# Nanobody variants against a bacterial HTH arsR-type domain-containing protein

The nanobody (VHH) covers a mostly helical surface of its target, a bacterial HTH arsR-type domain-containing protein. The site combines a largely polar stretch, where a short loop joins two helices, with hydrophobic side chains on another loop and near the C-terminus.

Target sequence: MKEFLRVMKALSDPTRVKILKILERRSMCVCELQTALGSAQSTTSKHLKILEDAGLAASHKDGLWVNYTLADGRQSAYAASILGNLRHWLNDEGEIGDLLEDIERIDRYEILNKN

Starting binder: EVQLVESGGGVVQPGGSLRLSCAASGFTISGESLYWYRQAAGIERELIASIDYLGSPYYVDSVKGRFTISRDNSENTMYLQMNSLRAEDTGLYYCATIYFSRGSARAVWGQGTLVTVSS

Modelled complex:
Amino acid sequence: MKEFLRVMKALSDPTRVKILKILERRSMCVCELQTALGSAQSTTSKHLKILEDAGLAASHKDGLWVNYTLADGRQSAYAASILGNLRHWLNDEGEIGDLLEDIERIDRYEILNKN
Amino acid sequence: EVQLVESGGGVVQPGGSLRLSCAASGFTISGESLYWYRQAAGIERELIASIDYLGSPYYVDSVKGRFTISRDNSENTMYLQMNSLRAEDTGLYYCATIYFSRGSARAVWGQGTLVTVSS
């Protein structure tokens, strides 16, 4: 029961759903996700921790960067099932389409090196 | 209005120390990363240190072990403690943050504070 509810609670937020749809397209660092969502680092990082704790996202550190991807589903059968189905869900939502278009231009090095 | 104001620059001898401050106004630093950049004459600004919202620091190799970045969220201020200063540390030091809007990111810069390390 606990693990199932953790996965369901992680999905019960439009921002976290947006993060998962973004991560279906590409790996993202926190600053790139902040740019995509227009939100503070603390807010974005809290969402990412909830997703990671639910087995929906994974992270790895690479120097200055903490990179996020979709989890591989090994931690939770509930998460694995959701990630498999989510690829086919919400793709017709205009807001998701706009978001996925925006992320094509987001680059961590331009964010940090821009004057 | 979102502003960052650096202070603490000056002239020091090689091996000396300085402490820079970056006071923020118009926003609260507690939820964001903050950055120190420096610009030597004739060179583009370069990132030298950053600190995330939890206080976890990052340093480039040229300053690691000599510089310490810190934040005081109650004072809405970031600091850079610079020890064992070298001539190559001379430059204009900027603090920065990034303001995020949906689909875009915009740097917010201070005016800079000058650090001169001269023999």

All structures and outcomes here come from computation rather than measurement. Numbering runs sequentially along each chain and follows no antibody scheme. Every swap is made in the binder, on the running best, which at first is the starting design.

## Trial 1: Asp52→Leu + Ala107→Tyr

Asp52 in CDR2 grazes target Gln41, and Ala107 in CDR3 grazes target Lys114. If you make these swaps, predicted binding drops sharply. The variant has no reliable pose, and the loss cannot be assigned to either swap.

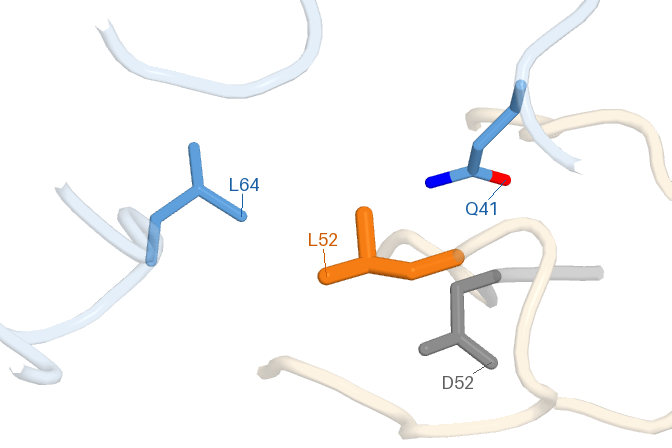
Asp52→Leu is overlaid on the earlier pose, with the old side chain gray, the new one orange and target Gln41 and Leu64 blue. Only one of the repeated predictions is pictured each time, with dashes for its possible hydrogen bonds; only those that persist from model to model count as bonds in the text.

## Trial 2: Leu34→Met

Leu34 in CDR1 makes no lasting contact with the target. Per the model, the swap probably impairs recognition. No dependable pose emerges, and contacts do not explain the loss.

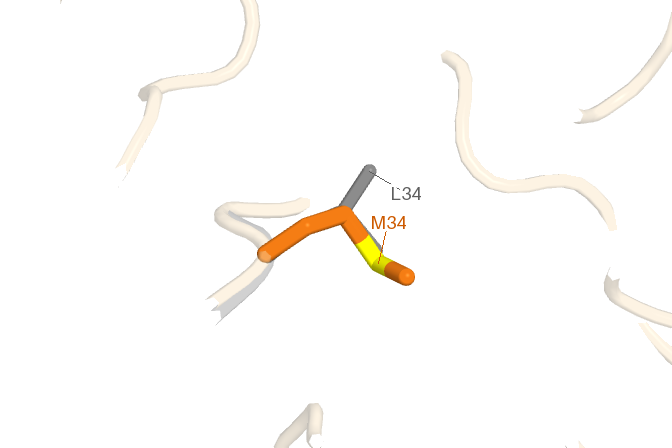
Leu34→Met is shown with no target residue close enough to draw.

## Trial 3: Gly103→Ile + Ser104→Thr

In CDR3, Gly103 hydrogen-bonds backbone to backbone with target Thr35, which Ser104 only brushes. The predicted binding outlook is strongly negative. The pose becomes uncertain, perhaps because two β-branched residues restrict a loop shape that glycine allows.

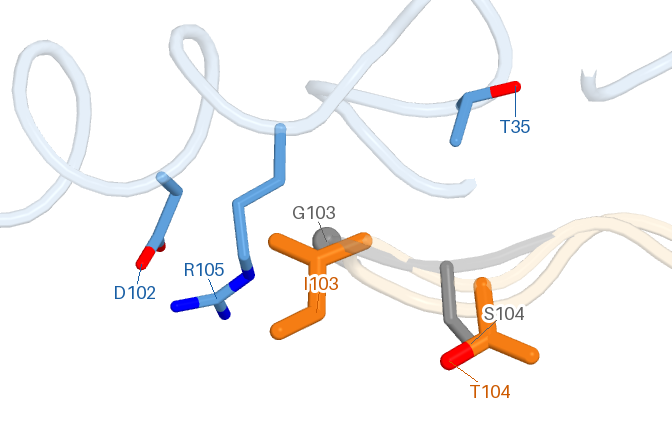
Gly103→Ile + Ser104→Thr is shown with target Thr35, Asp102 and Arg105.

## Trial 4: Gly31→Asp + Ser33→Ala

In CDR1, Gly31 forms backbone hydrogen bonds with target Gln41 and Ser42, while Ser33 bonds to that glutamine through both backbone and side chain. After these swaps, the binder shows a predicted gain in affinity and becomes the running best.

Asp31 keeps the backbone bonds and adds packing and a hydrogen bond with target Ser42, whose hydroxyl suits a carboxylate. Ala33 only grazes target Gln41. The pose shifts: binder Leu47 meets target Leu64 and Trp65, while binder Arg102 loses its salt bridge to target Glu95 and binder Gly103 its bond to target Thr35. This trial cannot divide the credit between the swaps.

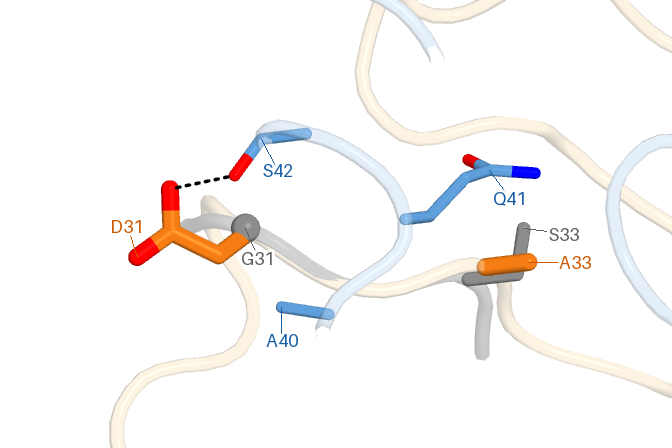
Gly31→Asp + Ser33→Ala is shown with target Ala40, Gln41 and Ser42.

## Trial 5: Asp31→Lys

Asp31 rests against target Ser42 and hydrogen-bonds to it. With lysine in its place, modelled affinity falls steeply. No reliable pose remains, suggesting that a long, positive side chain fits poorly where glycine and aspartate are accommodated.

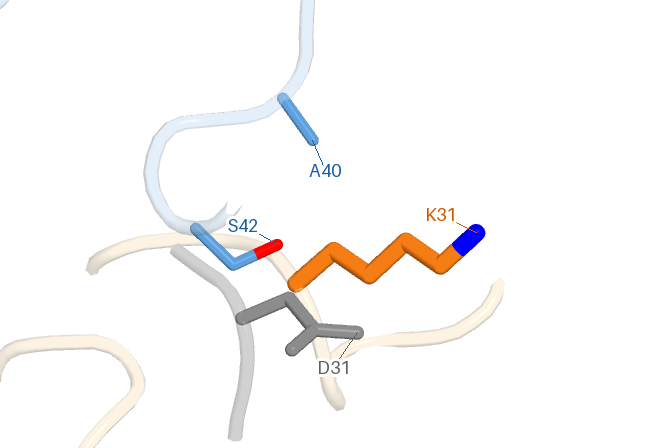
Asp31→Lys is shown with target Ala40 and Ser42.

## Trial 6: Glu32→Trp + Ala33→His

Glu32 in CDR1 lies against target Ala40 and bonds to the backbone of target Gln41, a residue Ala33 just reaches. Checked in silico, the pair looks like a major downgrade. The binder cannot be placed reliably; losing the carboxylate or crowding the site with rings could be responsible.

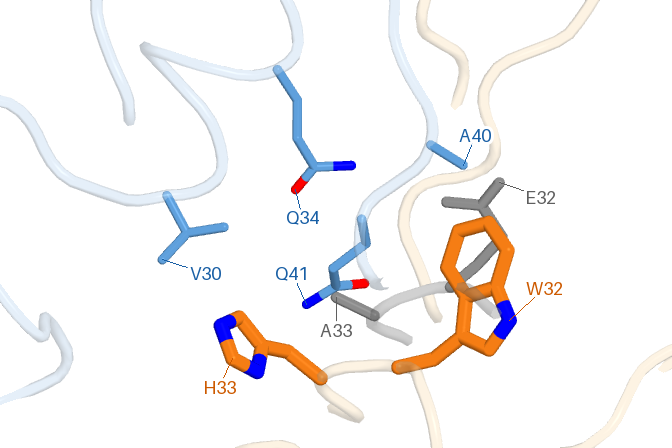
Glu32→Trp + Ala33→His is shown with target Val30, Gln34, Ala40 and Gln41.

## Trial 7: Ala33→Ser + Phe100→Tyr

Ala33 brushes target Gln41, while Phe100 in CDR3 covers target Gln34, Thr35 and the Gly38–Ala40 loop. If you make both swaps, predicted binding goes far down. The pose is unresolved. Burying tyrosine's hydroxyl may be costly, but the serine may also contribute.

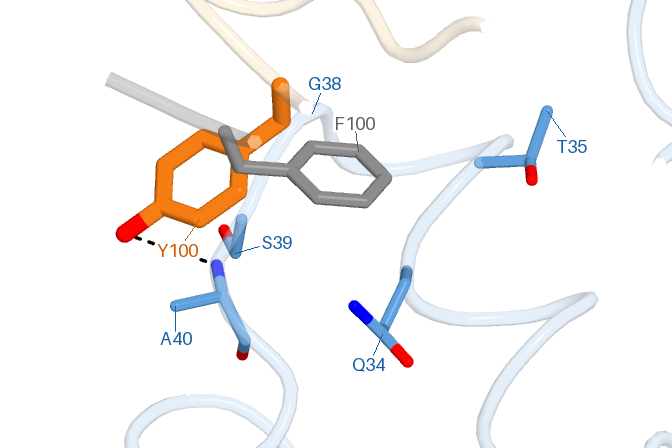
Phe100→Tyr is shown with target Gln34, Thr35, Gly38, Ser39 and Ala40.

## Trial 8: Ala33→Tyr

Ala33 makes only glancing contact with target Gln41. Per the model, tyrosine probably impairs recognition severely. No convincing pose is found, plausibly because the ring has too little room beside the glutamine.

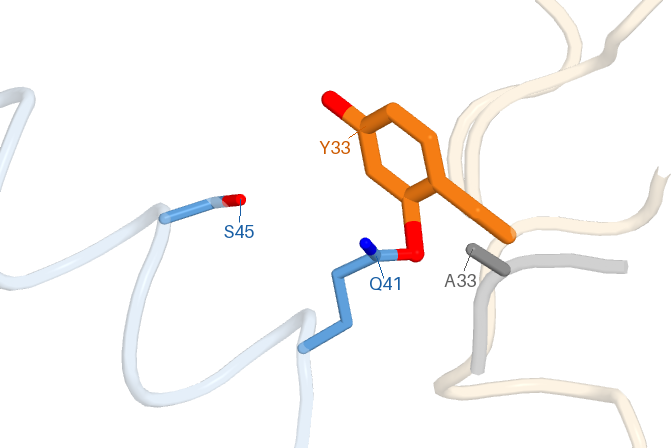
Ala33→Tyr is shown with target Gln41 and Ser45.

## Trial 9: Tyr53→Leu

Tyr53 in CDR2 lies across target Gln41, Ser42 and Ser45, its backbone bonding to the glutamine. The computed binding outlook is strongly negative. The variant finds no settled pose; branched leucine probably cannot replace a broad, flat ring on this polar helix face.

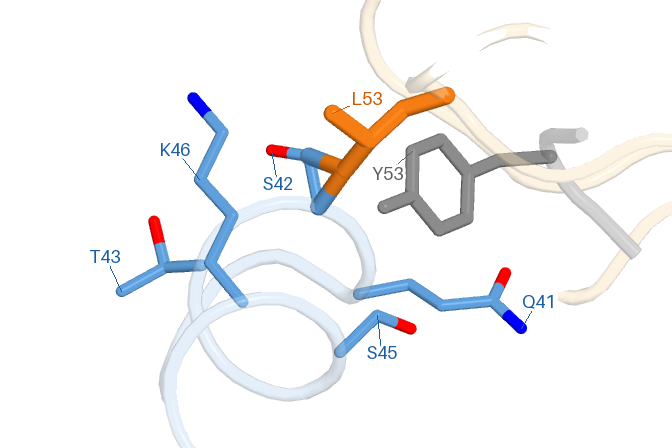
Tyr53→Leu is shown with target Gln41, Ser42, Thr43, Ser45 and Lys46.

## Trial 10: Ala33→Ser + Ile98→Pro

Ala33 grazes target Gln41, and Ile98 in CDR3 nestles against target Ile111 and Leu112. After these swaps, the binder is expected to lose affinity relative to the running best.

Ser33 regains its hydrogen bonds to target Gln41, and Pro98 keeps both hydrophobic partners. The pose shifts, restoring the bond from binder Gly103 to target Thr35 but giving up some packing on target Leu64, Trp65 and Val66. Either swap could underlie the loss.

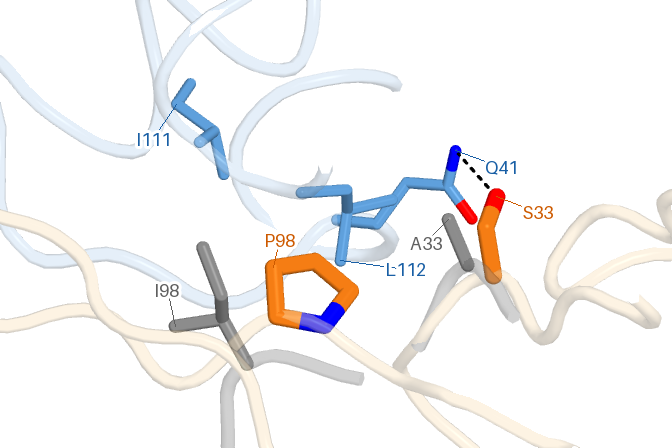
Ala33→Ser + Ile98→Pro is shown with target Gln41, Ile111 and Leu112.

## Trial 11: Ile29→Phe + Leu34→Met

Neither of these CDR1 residues consistently touches the target. With both swapped, modelled affinity rises, and the variant becomes the running best.

The new side chains also lack steady target contacts, so any benefit is probably indirect, perhaps through loop packing. Met34 was unfavorable alone in the starting design, so either Phe29 outweighs it or its effect depends on its surroundings.

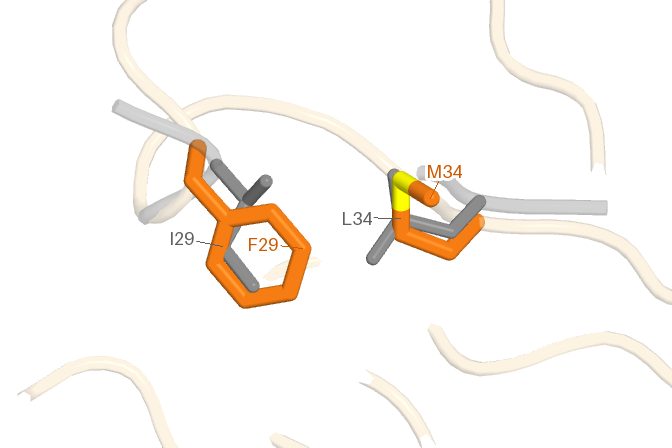
Ile29→Phe + Leu34→Met is shown with no target residue within drawing range.

## Trial 12: Ala96→Tyr

Ala96, at the base of CDR3, sits against target Leu112. Checked in silico, the swap looks like a large downgrade. No trustworthy pose results, and the likely cause is too much bulk in a space that fits a methyl group.

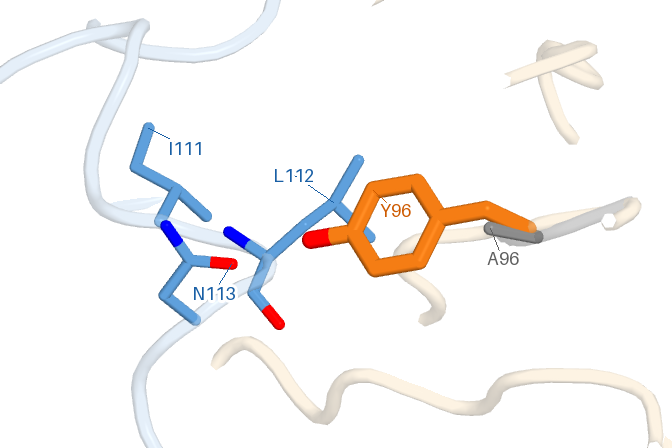
Ala96→Tyr is overlaid on the earlier pose beside target Ile111, Leu112 and Asn113.

## Trial 13: Ser50→Met + Asp52→Leu

In CDR2, Ser50 skims target Leu64 and Asp52 skims target Gln41. If you make these swaps, predicted binding goes down.

Yet contact grows: Met50 meets target Leu64 and Trp65, and Leu52 and Ala33 press against target Gln41. Both variants carrying Leu52 fare worse, hinting that a hydrophobic group suits this polar spot poorly, though that swap is never isolated.

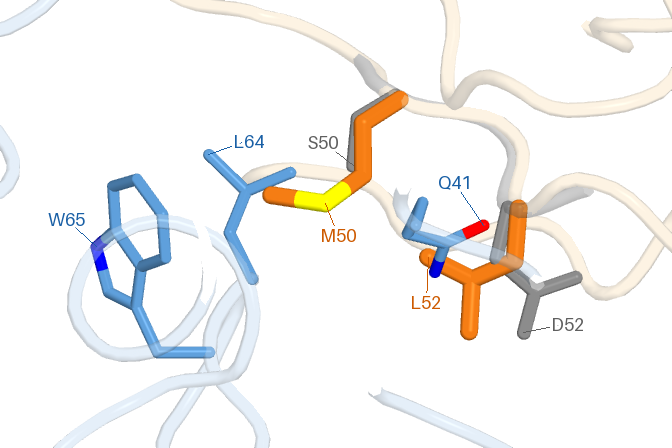
Ser50→Met + Asp52→Leu is shown with target Gln41, Leu64 and Trp65.

## Trial 14: Ile98→Pro + Arg102→Gly

Ile98 contacts target Ile111 and Leu112, while Arg102, further along CDR3, has no steady partner. Per the model, the pair probably impairs recognition.

Pro98 reaches only target Leu112, and binder Ala96 loses its contact with that residue. Thinner hydrophobic packing may explain the result, although glycine could also loosen the loop.

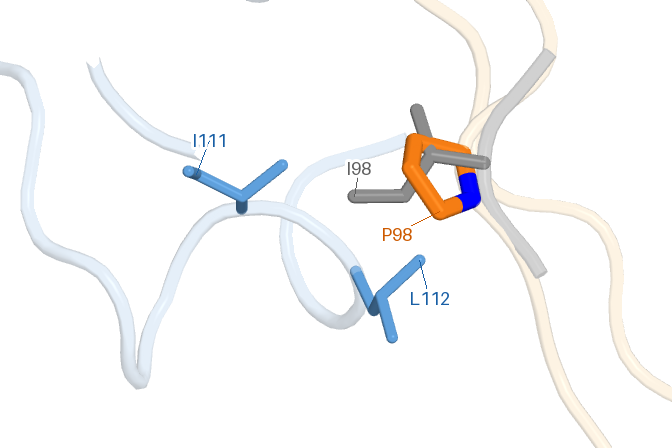
Ile98→Pro is shown with target Ile111 and Leu112.

## Trial 15: Tyr58→Asn + Arg106→Lys

Tyr58 in CDR2 leans on target Lys61, Leu64 and Val66; Arg106 in CDR3 has no lasting contact. The predicted binding outlook is likely neutral, and the running best is unchanged.

Asn58 still touches target Leu64 and now hydrogen-bonds to target Lys61, perhaps offsetting the lost ring. Lys106 preserves the charge without engaging the target.

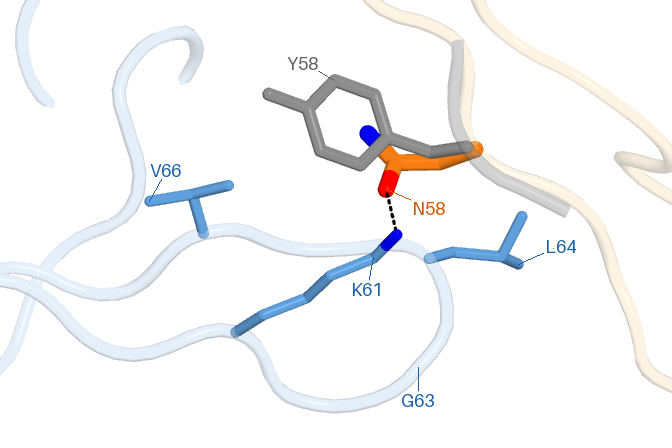
Tyr58→Asn is shown with target Lys61, Gly63, Leu64 and Val66.

## Trial 16: Tyr99→Leu

Tyr99 sits between Ile98 and Phe100 in CDR3, without a steady target contact of its own. After the swap, the binder shows a large predicted gain in affinity and becomes the running best.

Leu99 has no steady contact either, but the pose shifts. Binder Phe100 gains target Cys31, and binder Tyr37 trades packing on target Leu112 for a hydrogen bond to its backbone. Binder Tyr58 exchanges target Lys61 for Gly63, and binder Leu47 leaves target Trp65. The smaller side chain may let CDR3 seat its neighbors better.

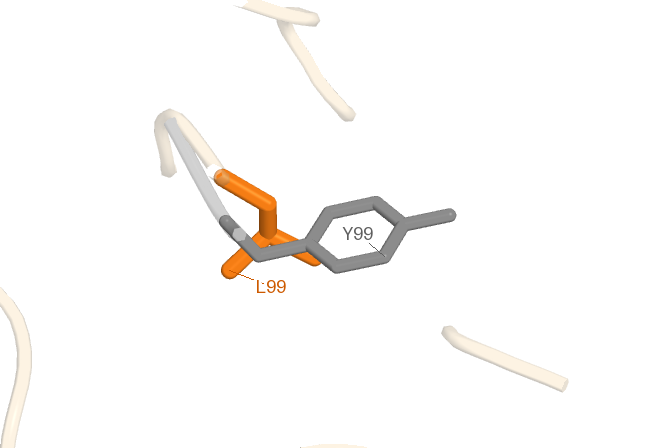
Tyr99→Leu is shown with no target residue near enough to draw.

## Trial 17: Ala33→Ser + Ser104→Arg

Ala33 now bonds through its backbone to target Gln41, and Ser104 brushes target Thr35. With these swaps, modelled affinity falls. Ser33 adds a hydrogen bond to the glutamine and Arg104 remains peripheral, so the contacts leave the loss unexplained.

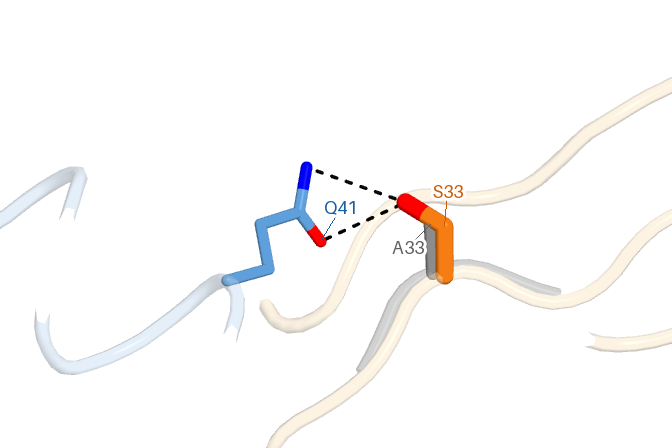
Ala33→Ser is shown with target Gln41.

## Trial 18: Glu32→Asp

Glu32 touches target Ala40 and hydrogen-bonds to target Gln34 and the Gln41 backbone. Checked in silico, the swap looks like a wash and is not carried forward. Asp32 makes the same contacts, suggesting that the carboxylate matters more than side-chain length.

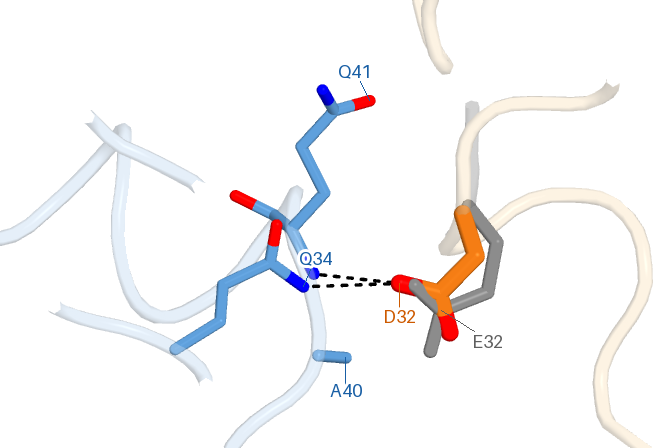
Glu32→Asp is shown with target Gln34, Ala40 and Gln41.

## Trial 19: Ala33→Ser

Ala33 holds target Gln41 through a backbone hydrogen bond. If you make this swap alone, predicted binding goes down.

Serine adds a side-chain bond to the glutamine, and binder Phe100 gains contact with target Ile111. The new bond may not repay the cost of stripping water from the hydroxyl. This isolates a preference for alanine and suggests that it contributed in trial 4.

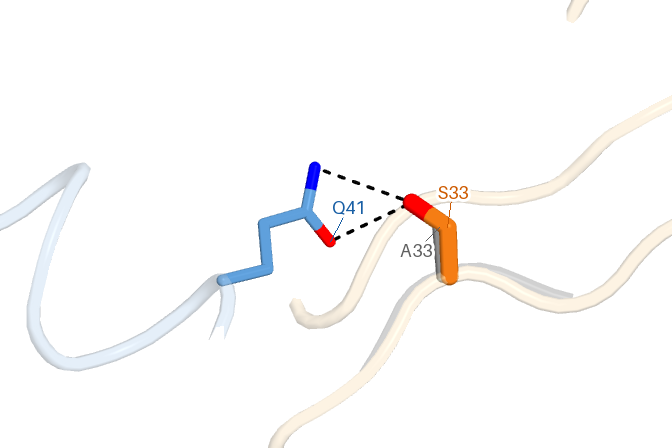
Ala33→Ser is shown beside target Gln41.

## Ile29→Phe + Gly31→Asp + Ser33→Ala + Leu34→Met + Tyr99→Leu

The overall best is the trial 16 design, which also carries the swaps from trials 4 and 11. Its predicted binding is far better than the starting design's, and its interface is modelled with confidence.

Final binder: EVQLVESGGGVVQPGGSLRLSCAASGFTFSDEAMYWYRQAAGIERELIASIDYLGSPYYVDSVKGRFTISRDNSENTMYLQMNSLRAEDTGLYYCATILFSRGSARAVWGQGTLVTVSS

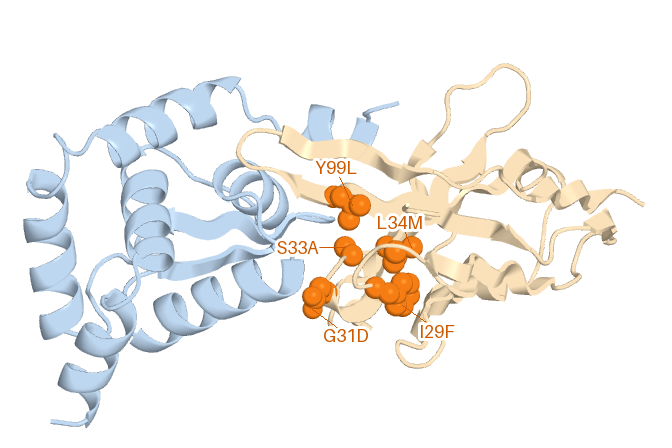
The final complex shows the target in pale blue and the binder in pale orange, with side chains that differ from the start as orange spheres.

## What this target wants from a binder

The predictions favor a close polar fit around target Gln41 and Ser42: aspartate at binder position 31, either acidic residue at 32, alanine at 33 and tyrosine at 53. Binder Phe100 covers target Cys31, Gln34, Thr35 and Gly38.

The target's Ile111 and Leu112 are met by hydrophobic packing from binder Tyr35, Ile98 and Ala105, with a hydrogen bond from Tyr37. Target Leu64 is covered by binder Leu47 and Tyr58, where asparagine appears tolerated. Behind the interface, the predictions favor leucine at 99 and Phe29 together with Met34.

They disfavor lysine at 31, serine or tyrosine at 33, leucine at 53 and tyrosine at 96. Trp32, Leu52, Pro98, Tyr100 and Ile103 also merit caution in the binder, though each appears only in paired swaps. Extra contacts alone are a poor guide here, since several variants add them and still lose predicted affinity.